# Fitting a minibinder to a DUF4878 domain

A tyrosine sits among phenylalanines and methionines on the DUF4878 domain-containing protein of Bacteroides ovatus, offering both a greasy ring and a hydroxyl for hydrogen bonding. That patch and its acidic rim were the target for a 93-residue minibinder. Every structure and binding effect here was computed, so however plausible, none is a measurement.

Target sequence: MKRFTLLSLFLMTVLFIGCSDSNSNPAKVAEKFTKAYYKGDFDTCNSLLEKEKFTPSKDMSEMEKEAFKEMKKNLDEMKYVITPDNEDNVVEEDYYETTFIITSKKDADLKDKFNVSVEKGDDNKWRVTDFDID

Starting binder: NKEIIELIIELLEELQEKLPNPGENPELAKELEKIIQEFKKAKDDDKKILEVRRKLVKILKKYKKKESFSKSVRMIIMRILFVAHPMKFVIVQ

Computed backbone of the complex, before any changes:
């Protein structure tokens, strides 16, 4: 399985330092991941994952590169709006879970949910470990 | 979305390789093989592709929380779900 490099992990660490409430706040990690996902900003998504989980490494095949390019185009075109649903958050010392409501001005009937789980690693940084989409 | 489907098939084949002994998870192994063949048969039929995607998502959501699966198996399942989600919104709606 190919994975993102140490550079992606380093950038996440730098962002955390430069933005003092970034990876130390699990609610902001969940929000940033969800907003990035629904814009097709997979580089940001990967920087927030428990290292190298969801997308292939830098040596992607041409087929993989085209697939992710198409995914980004498809997601970005919908202009999704991400709103907290805050009714059933799980808040624990090393675990955080929340749900976002997903809507789009391009489809008034679209209303979907995106559940995100975030866990604190041994380095005291919060990273996304799971999501549940329909 | 030909490229997205090819990626999903590749990930499904990787999942099949990483599953512990097929005898321990015969239902999942059978369902994955069926899903792969259904994607290959669907080709350019967007309606059929979306139906197969729905089946795939339902199957993998059932199994992603199975405690006996290793972290690497869970990772592949989550990658498949990550890739399959956009098909819901953009394939011929």
């Amino acid at each position: 399985m190919k994975r993102f490099t140490l550079l992606s992990l380093f950038l996440m660490t730098v962002l955390f330092i430069g933005c003092s409430d970034s990876n130390s706040n699990p609610a902001k990690v969940a929000e940033k991941f969800t907003k990035a996902y629904y814009k097709g900003d997979f580089d940001t998504c990967n920087s927030l994952l428990e290292k190298e989980k969801f997308t292939p490494s830098k040596d992607m095949s041409e087929m993989e590169k085209e697939a992710f390019k198409e995914m980004k185009k498809n997601l970005d075109e919908m202009k999704y709006v991400i709103t907290p649903d805050n009714e059933d958050n799980v808040v624990e010392e090393d675990y955080y879970e929340t749900t976002f409501i997903i809507t789009s001005k391009k489809d008034a009937d679209l209303k979907d949910k995106f559940n995100v789980s975030v866990e604190k690693g041994d380095d005291n940084k919060w990273r996304v470990t799971d999501f549940d989409i329909d | 979305n030909k490229e997205i489907i090819e990626l999903i098939i590749e990930l499904l084949e990787e999942l099949q390789e990483k599953l512990p002994n097929p005898g321990e998870n015969p239902e999942l192994a059978k369902e994955l093989e069926k899903i792969i063949q259904e994607f290959k048969k669907a080709k350019d039929d967007d309606k059929k592709i979306l139906e197969v995607r729905r089946k795939l998502v339902k199957i993998l959501k059932k199994y992603k929380k199975k405690e006996s699966f290793s972290k690497s198996v869970r990772m592949i399942i989550m990658r498949i779900l990550f890739v399959a989600h956009p098909m819901k919104f953009v394939i011929v709606q």

The tyrosine, the target's Tyr37, met Phe82 on the binder's helix 4. Binder helix 1 lay along the target helix bearing Met63 and Phe68, while helix 3 reached a row of aspartates. Each design made swaps in the parent sequence, meaning the best binder so far.

## The helical face and the acidic edge

By the model's reckoning, the E10K and H85D variant was a far weaker binder than the parent sequence. The binder's Glu10 had sat near the target's like-charged Glu64, so lysine looked reasonable. But His85 had rested on the target's Ile133, a poor neighbor for aspartate. The variant could not be placed reliably, leaving the blame unassigned.

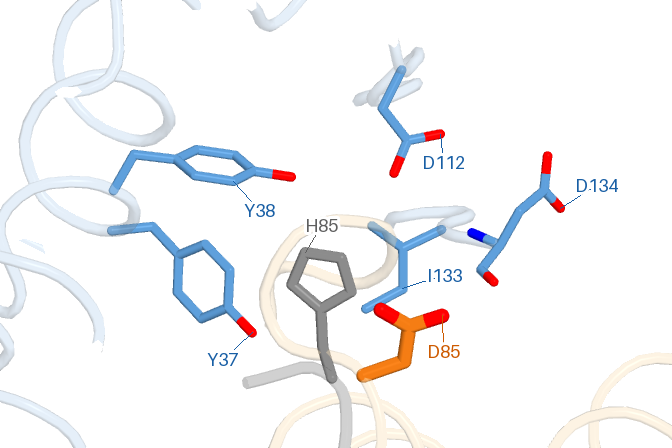
H85D overlaid on the parent's pose near Tyr37 and Ile133, with the old side chain gray, the new one orange and target residues blue. Here and below, any dashes link polar atoms that lie close in one sampled model; some don't hold up in repeat predictions, and the text doesn't count them.

Carrying K18M and K61M, the predicted complex appeared much less stable, and its geometry was uncertain. The binder's Lys18 had no lasting contact, whereas Lys61 formed salt bridges with the target's Asp132 and Asp134 and hydrogen-bonded to the Ile133 backbone. Methionine's side chain can do neither, a likely cost.

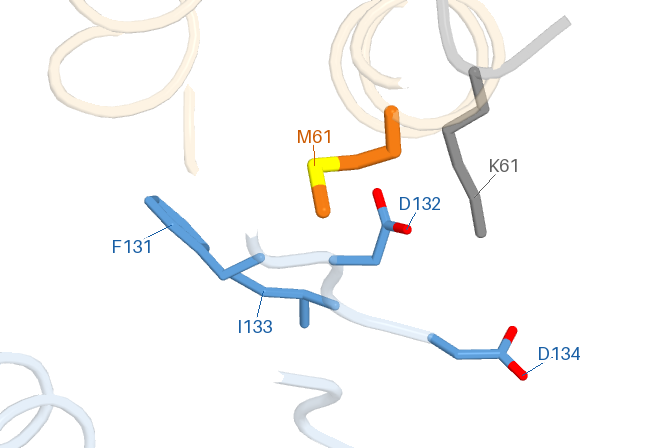
K61M beside the target's Asp132, Ile133 and Asp134.

Incorporating L7E and L81F was predicted to reduce affinity sharply. The binder's Leu7 had nestled against the target's Glu64, Ala67 and Phe68, an awkward spot for an acid, while Leu81 only grazed the target's Phe131. No dependable pose emerged, and either swap could have been responsible.

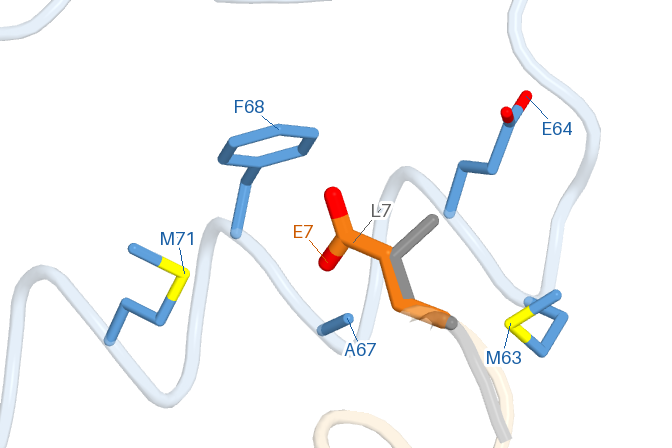
L7E overlaid on the parent's pose, facing the target's Glu64, Ala67 and Phe68.

With the parent sequence as the baseline, H85F alone greatly lowered computed affinity. Phenylalanine might seem a natural partner for the target's Ile133, but the model found no convincing arrangement. Perhaps the ring was too large, or histidine's polarity mattered.

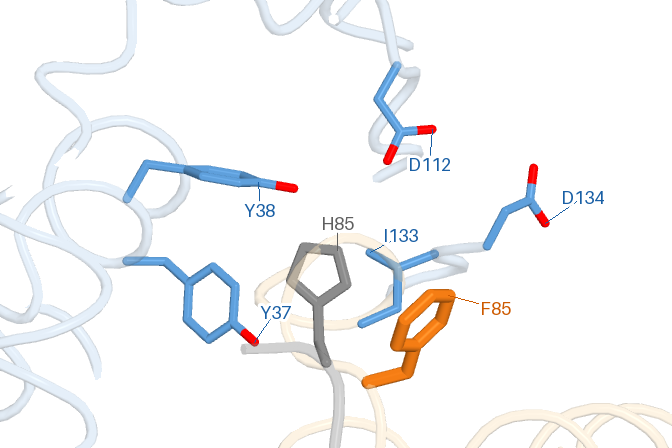
H85F overlaid on the parent's pose near the target's Tyr37 and Ile133.

According to the structural model, L7P with K61A decreased binding steeply and left the binder's position unresolved. Proline tends to disrupt helices, here just where the binder met the target's Ala67 and Phe68. Alanine also removed the charge that had paired with the target's Asp132 and Asp134.

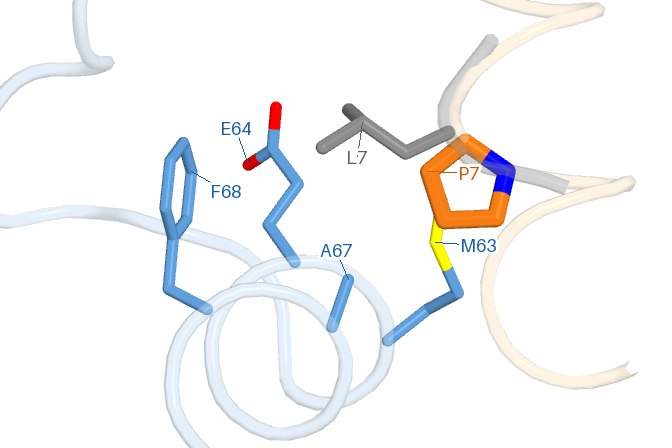
L7P overlaid on the parent's pose beside the target's Ala67 and Phe68.

## Side chains along helices 4 and 1

The M78L variant was reckoned a weaker binder than the parent sequence, with no trustworthy pose. The binder's Met78 had lain against the target's Phe54 and Phe131. Leucine is similarly greasy but branched, and may have fitted those rings less easily than a flexible methionine.

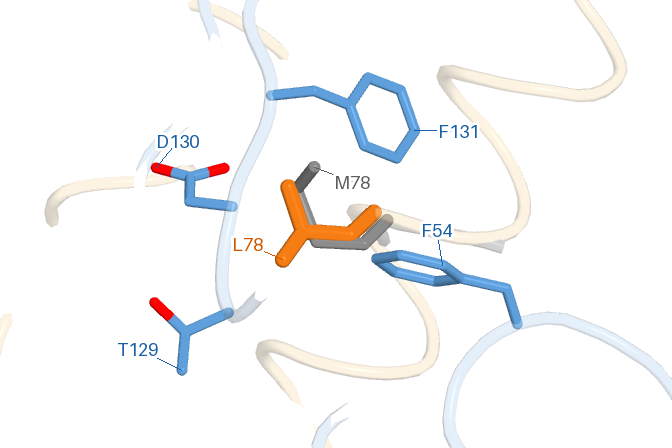
M78L overlaid on the parent's pose near the target's Phe54 and Phe131.

With only L81F, the modelled complex appeared far less stable and could not be positioned with confidence. Leucine's light touch on the target's Phe131 evidently did not mean there was room for a ring. This swap could by itself account for the earlier loss alongside L7E.

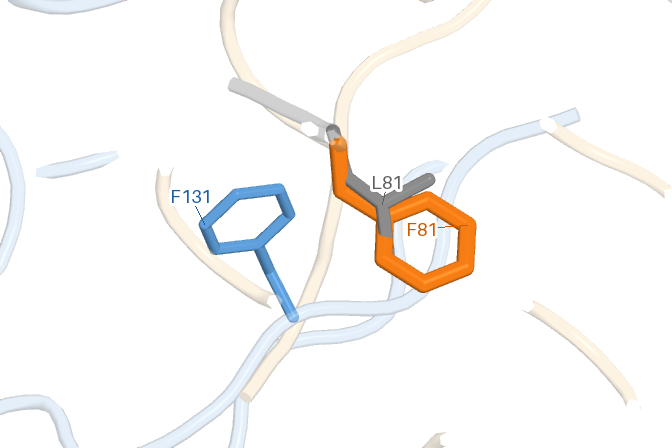
L81F overlaid on the parent's pose next to the target's Phe131.

Introducing E6Q was expected to cut affinity heavily, again without a reliable pose. The binder's Glu6 had leaned on the target's Met63, which the similarly shaped glutamine should also manage. The contacts did not explain this result.

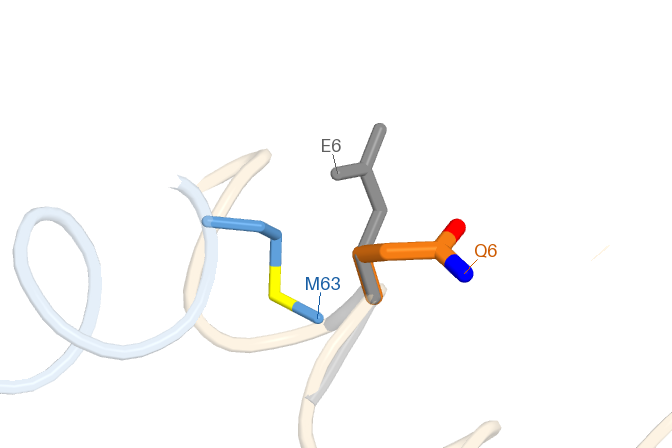
E6Q overlaid on the parent's pose beside the target's Met63.

Against the parent sequence, M75D with H85F lowered predicted affinity. The binder's Met75 had rested against the target's Lys53, and His85 against Ile133. Aspartate might pair with that lysine, but the pose was too uncertain to tell. The drop was milder than with H85F alone.

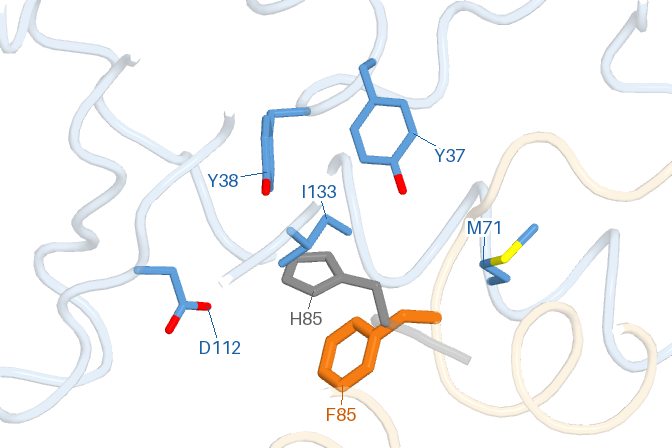
H85F near the target's Tyr37, Met71 and Ile133.

## Both ends of helix 4

In the structural model, V90M increased binding. Valine, in the binder's loop after helix 4, had made no consistent contact. Methionine reached the target's Asn74 and Met78, so its extra length probably extended the interface. This design became the parent sequence.

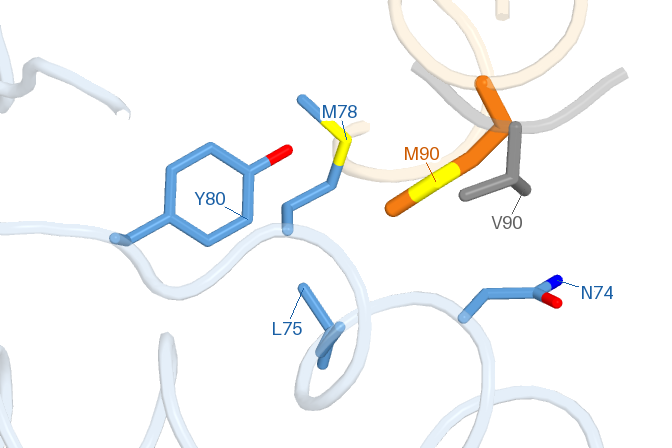
V90M beside the target's Asn74, Leu75 and Met78.

By the model's estimate, the K71D and H85F variant bound far more weakly than the new parent. The binder's Lys71 had formed a salt bridge with the target's Glu50, which aspartate should repel. H85F was already suspect, though, and no credible pose separated their effects.

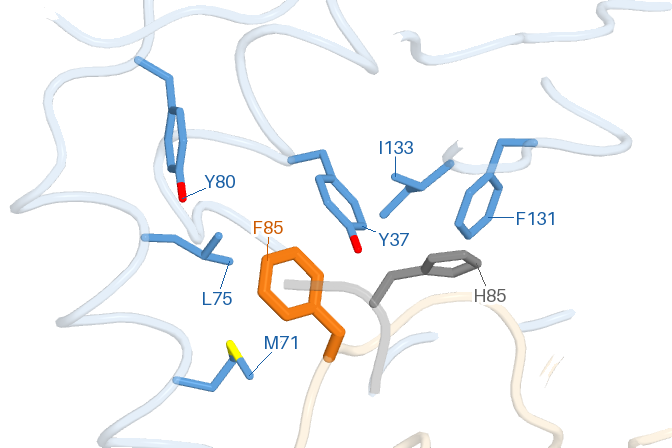
H85F among the target's Tyr37, Phe131 and Ile133.

Carrying K71H and M90I, the computed complex appeared much less stable, with its pose in doubt. Mostly neutral histidine would be a poor substitute in the salt bridge to the target's Glu50, and isoleucine may have fallen short of the target's Asn74 and Met78.

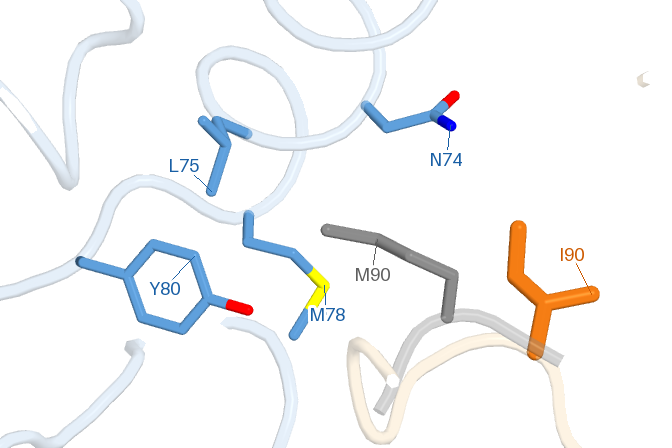
M90I overlaid on the parent's pose near the target's Asn74 and Met78.

## The start of helix 1 and the end of helix 4

Incorporating E3G and H85G was predicted to boost affinity. The binder's Glu3 had lain against the target's Glu66 and Ala67, whereas glycine hydrogen-bonded through its backbone to Glu70. Gly85 just brushed the target's Tyr37 and Ile133, and the binder's Arg53 gained a hydrogen bond to the target's Asp134 backbone. Shedding side chains may have let the binder settle closer, though neither swap could be credited alone. Both joined Met90 in the parent sequence.

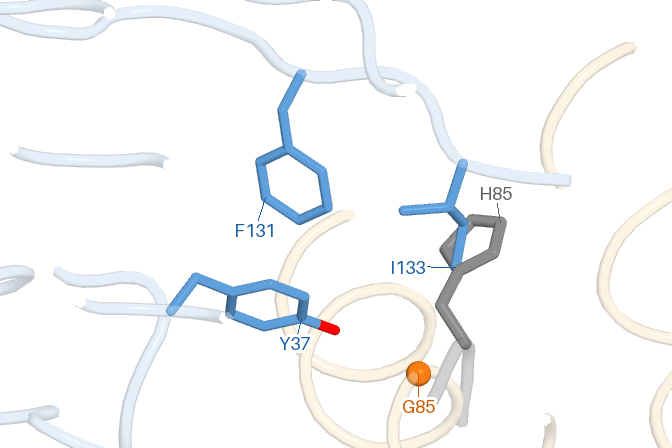
H85G near the target's Tyr37, Phe131 and Ile133.

From that baseline, L7R with K88G lowered modelled affinity dramatically. Arg7 formed a salt bridge with the target's Glu64 but gave up leucine's contacts with Ala67 and Phe68. Gly88 lost lysine's salt bridge to the target's Asp112 and scarcely reached Leu110. The binder's Arg53 took over Asp112, releasing the Asp134 backbone. The new charge pairs apparently did not repay the losses.

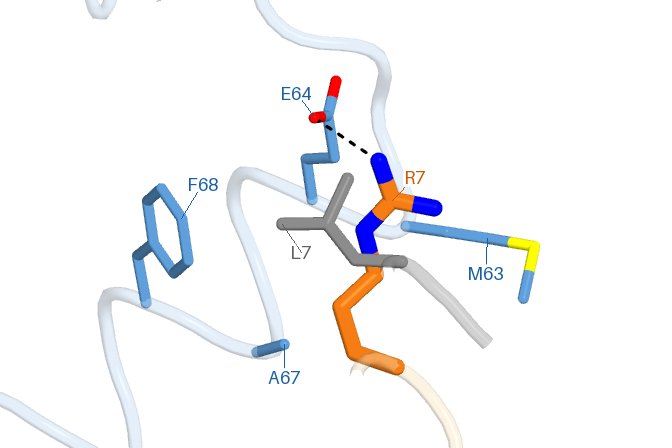
L7R facing the target's Glu64, Ala67 and Phe68.

According to the model, L7Y with F89N increased binding. Tyr7 kept the contacts with the target's Ala67 and Phe68, added Met63 and hydrogen-bonded to Glu64, suiting a partly greasy, partly acidic surface. The binder's Phe89 had only skimmed the target's Met78 and Tyr80, but asparagine hydrogen-bonded to Tyr80 and Asp112 and touched Leu110. Either swap or both may have helped, and both entered the parent sequence.

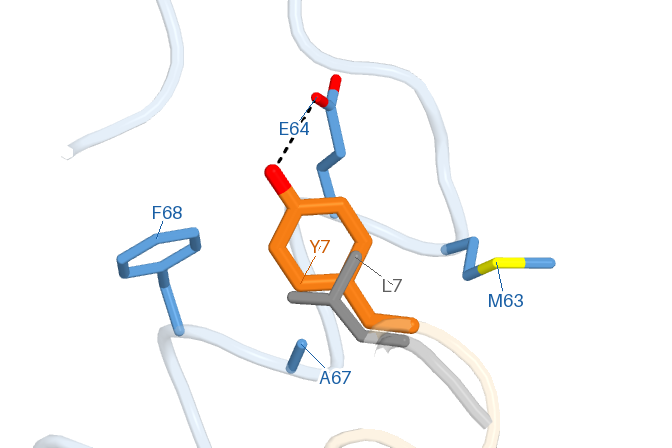
L7Y against the target's Met63, Glu64, Ala67 and Phe68.

## Around the tyrosine

The model judged the G3I and P86V variant a weaker binder than the parent sequence. Ile3 touched the target's Met63, Glu66, Ala67 and Glu70, but backbone hydrogen bonds from binder positions 2 to 4 to Glu70 disappeared. Val86 kept proline's contacts with the target's Tyr37, Met71 and Leu75 and added a backbone hydrogen bond to Tyr37. Losing the anchor on Glu70 seemed the likelier cost.

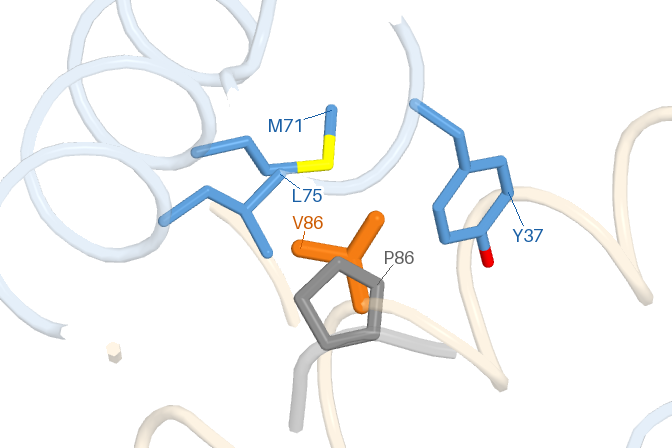
P86V beside the target's Tyr37, Met71 and Leu75.

With G3R and F82V, the predicted complex appeared far less stable. Arg3 retained the backbone bond to the target's Glu70 and touched Glu66. The binder's Phe82 had filled a pocket lined by the target's Tyr37, Phe42, Cys45, Phe54, Thr55, Phe68, Met71 and Phe131. Valine kept the backbone bond to Tyr37 but otherwise reached only Phe54 and Phe131, so an underfilled pocket was the probable cause.

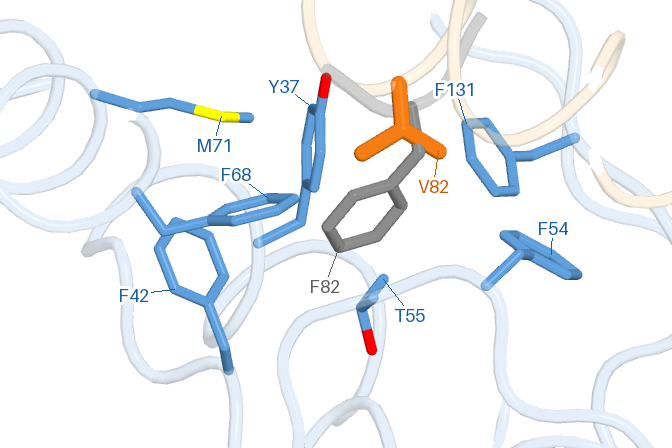
F82V among the target's Tyr37, Phe42, Phe54, Phe68 and Phe131.

## What this target wants

The best design carried E3G, L7Y, H85G, F89N and V90M. It was predicted to bind far better than the start, with a confidently modelled interface.

Final binder: NKGIIEYIIELLEELQEKLPNPGENPELAKELEKIIQEFKKAKDDDKKILEVRRKLVKILKKYKKKESFSKSVRMIIMRILFVAGPMKNMIVQ

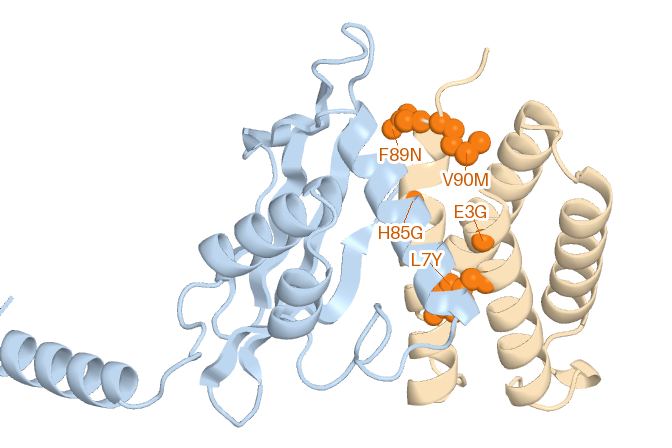
The final complex, with the target pale blue, the binder pale orange and side chains that differ from the start as orange spheres.

The predictions favor a large aromatic at binder position 82, filling the pocket beside the target's Tyr37, supported by Met78 and Leu81 against the target's Phe131. On helix 1, they favor a backbone free to bond with the target's Glu70, as with Gly3, and a side chain at 7 that covers Ala67 and Phe68, such as tyrosine.

Around the rim, they favor binder lysines at 61 and 88 for the target's aspartates, asparagine at 89 for its Tyr80 and Asp112, and methionine at 90, although only that last choice was tested alone.

They argue against phenylalanine at binder positions 81 and 85, where leucine and glycine served, and against the seemingly mild M78L and E6Q. With less certainty, since these swaps came in pairs, they also discourage charge or proline at 7, a small residue at 82, and removing the lysines that face the target's acids.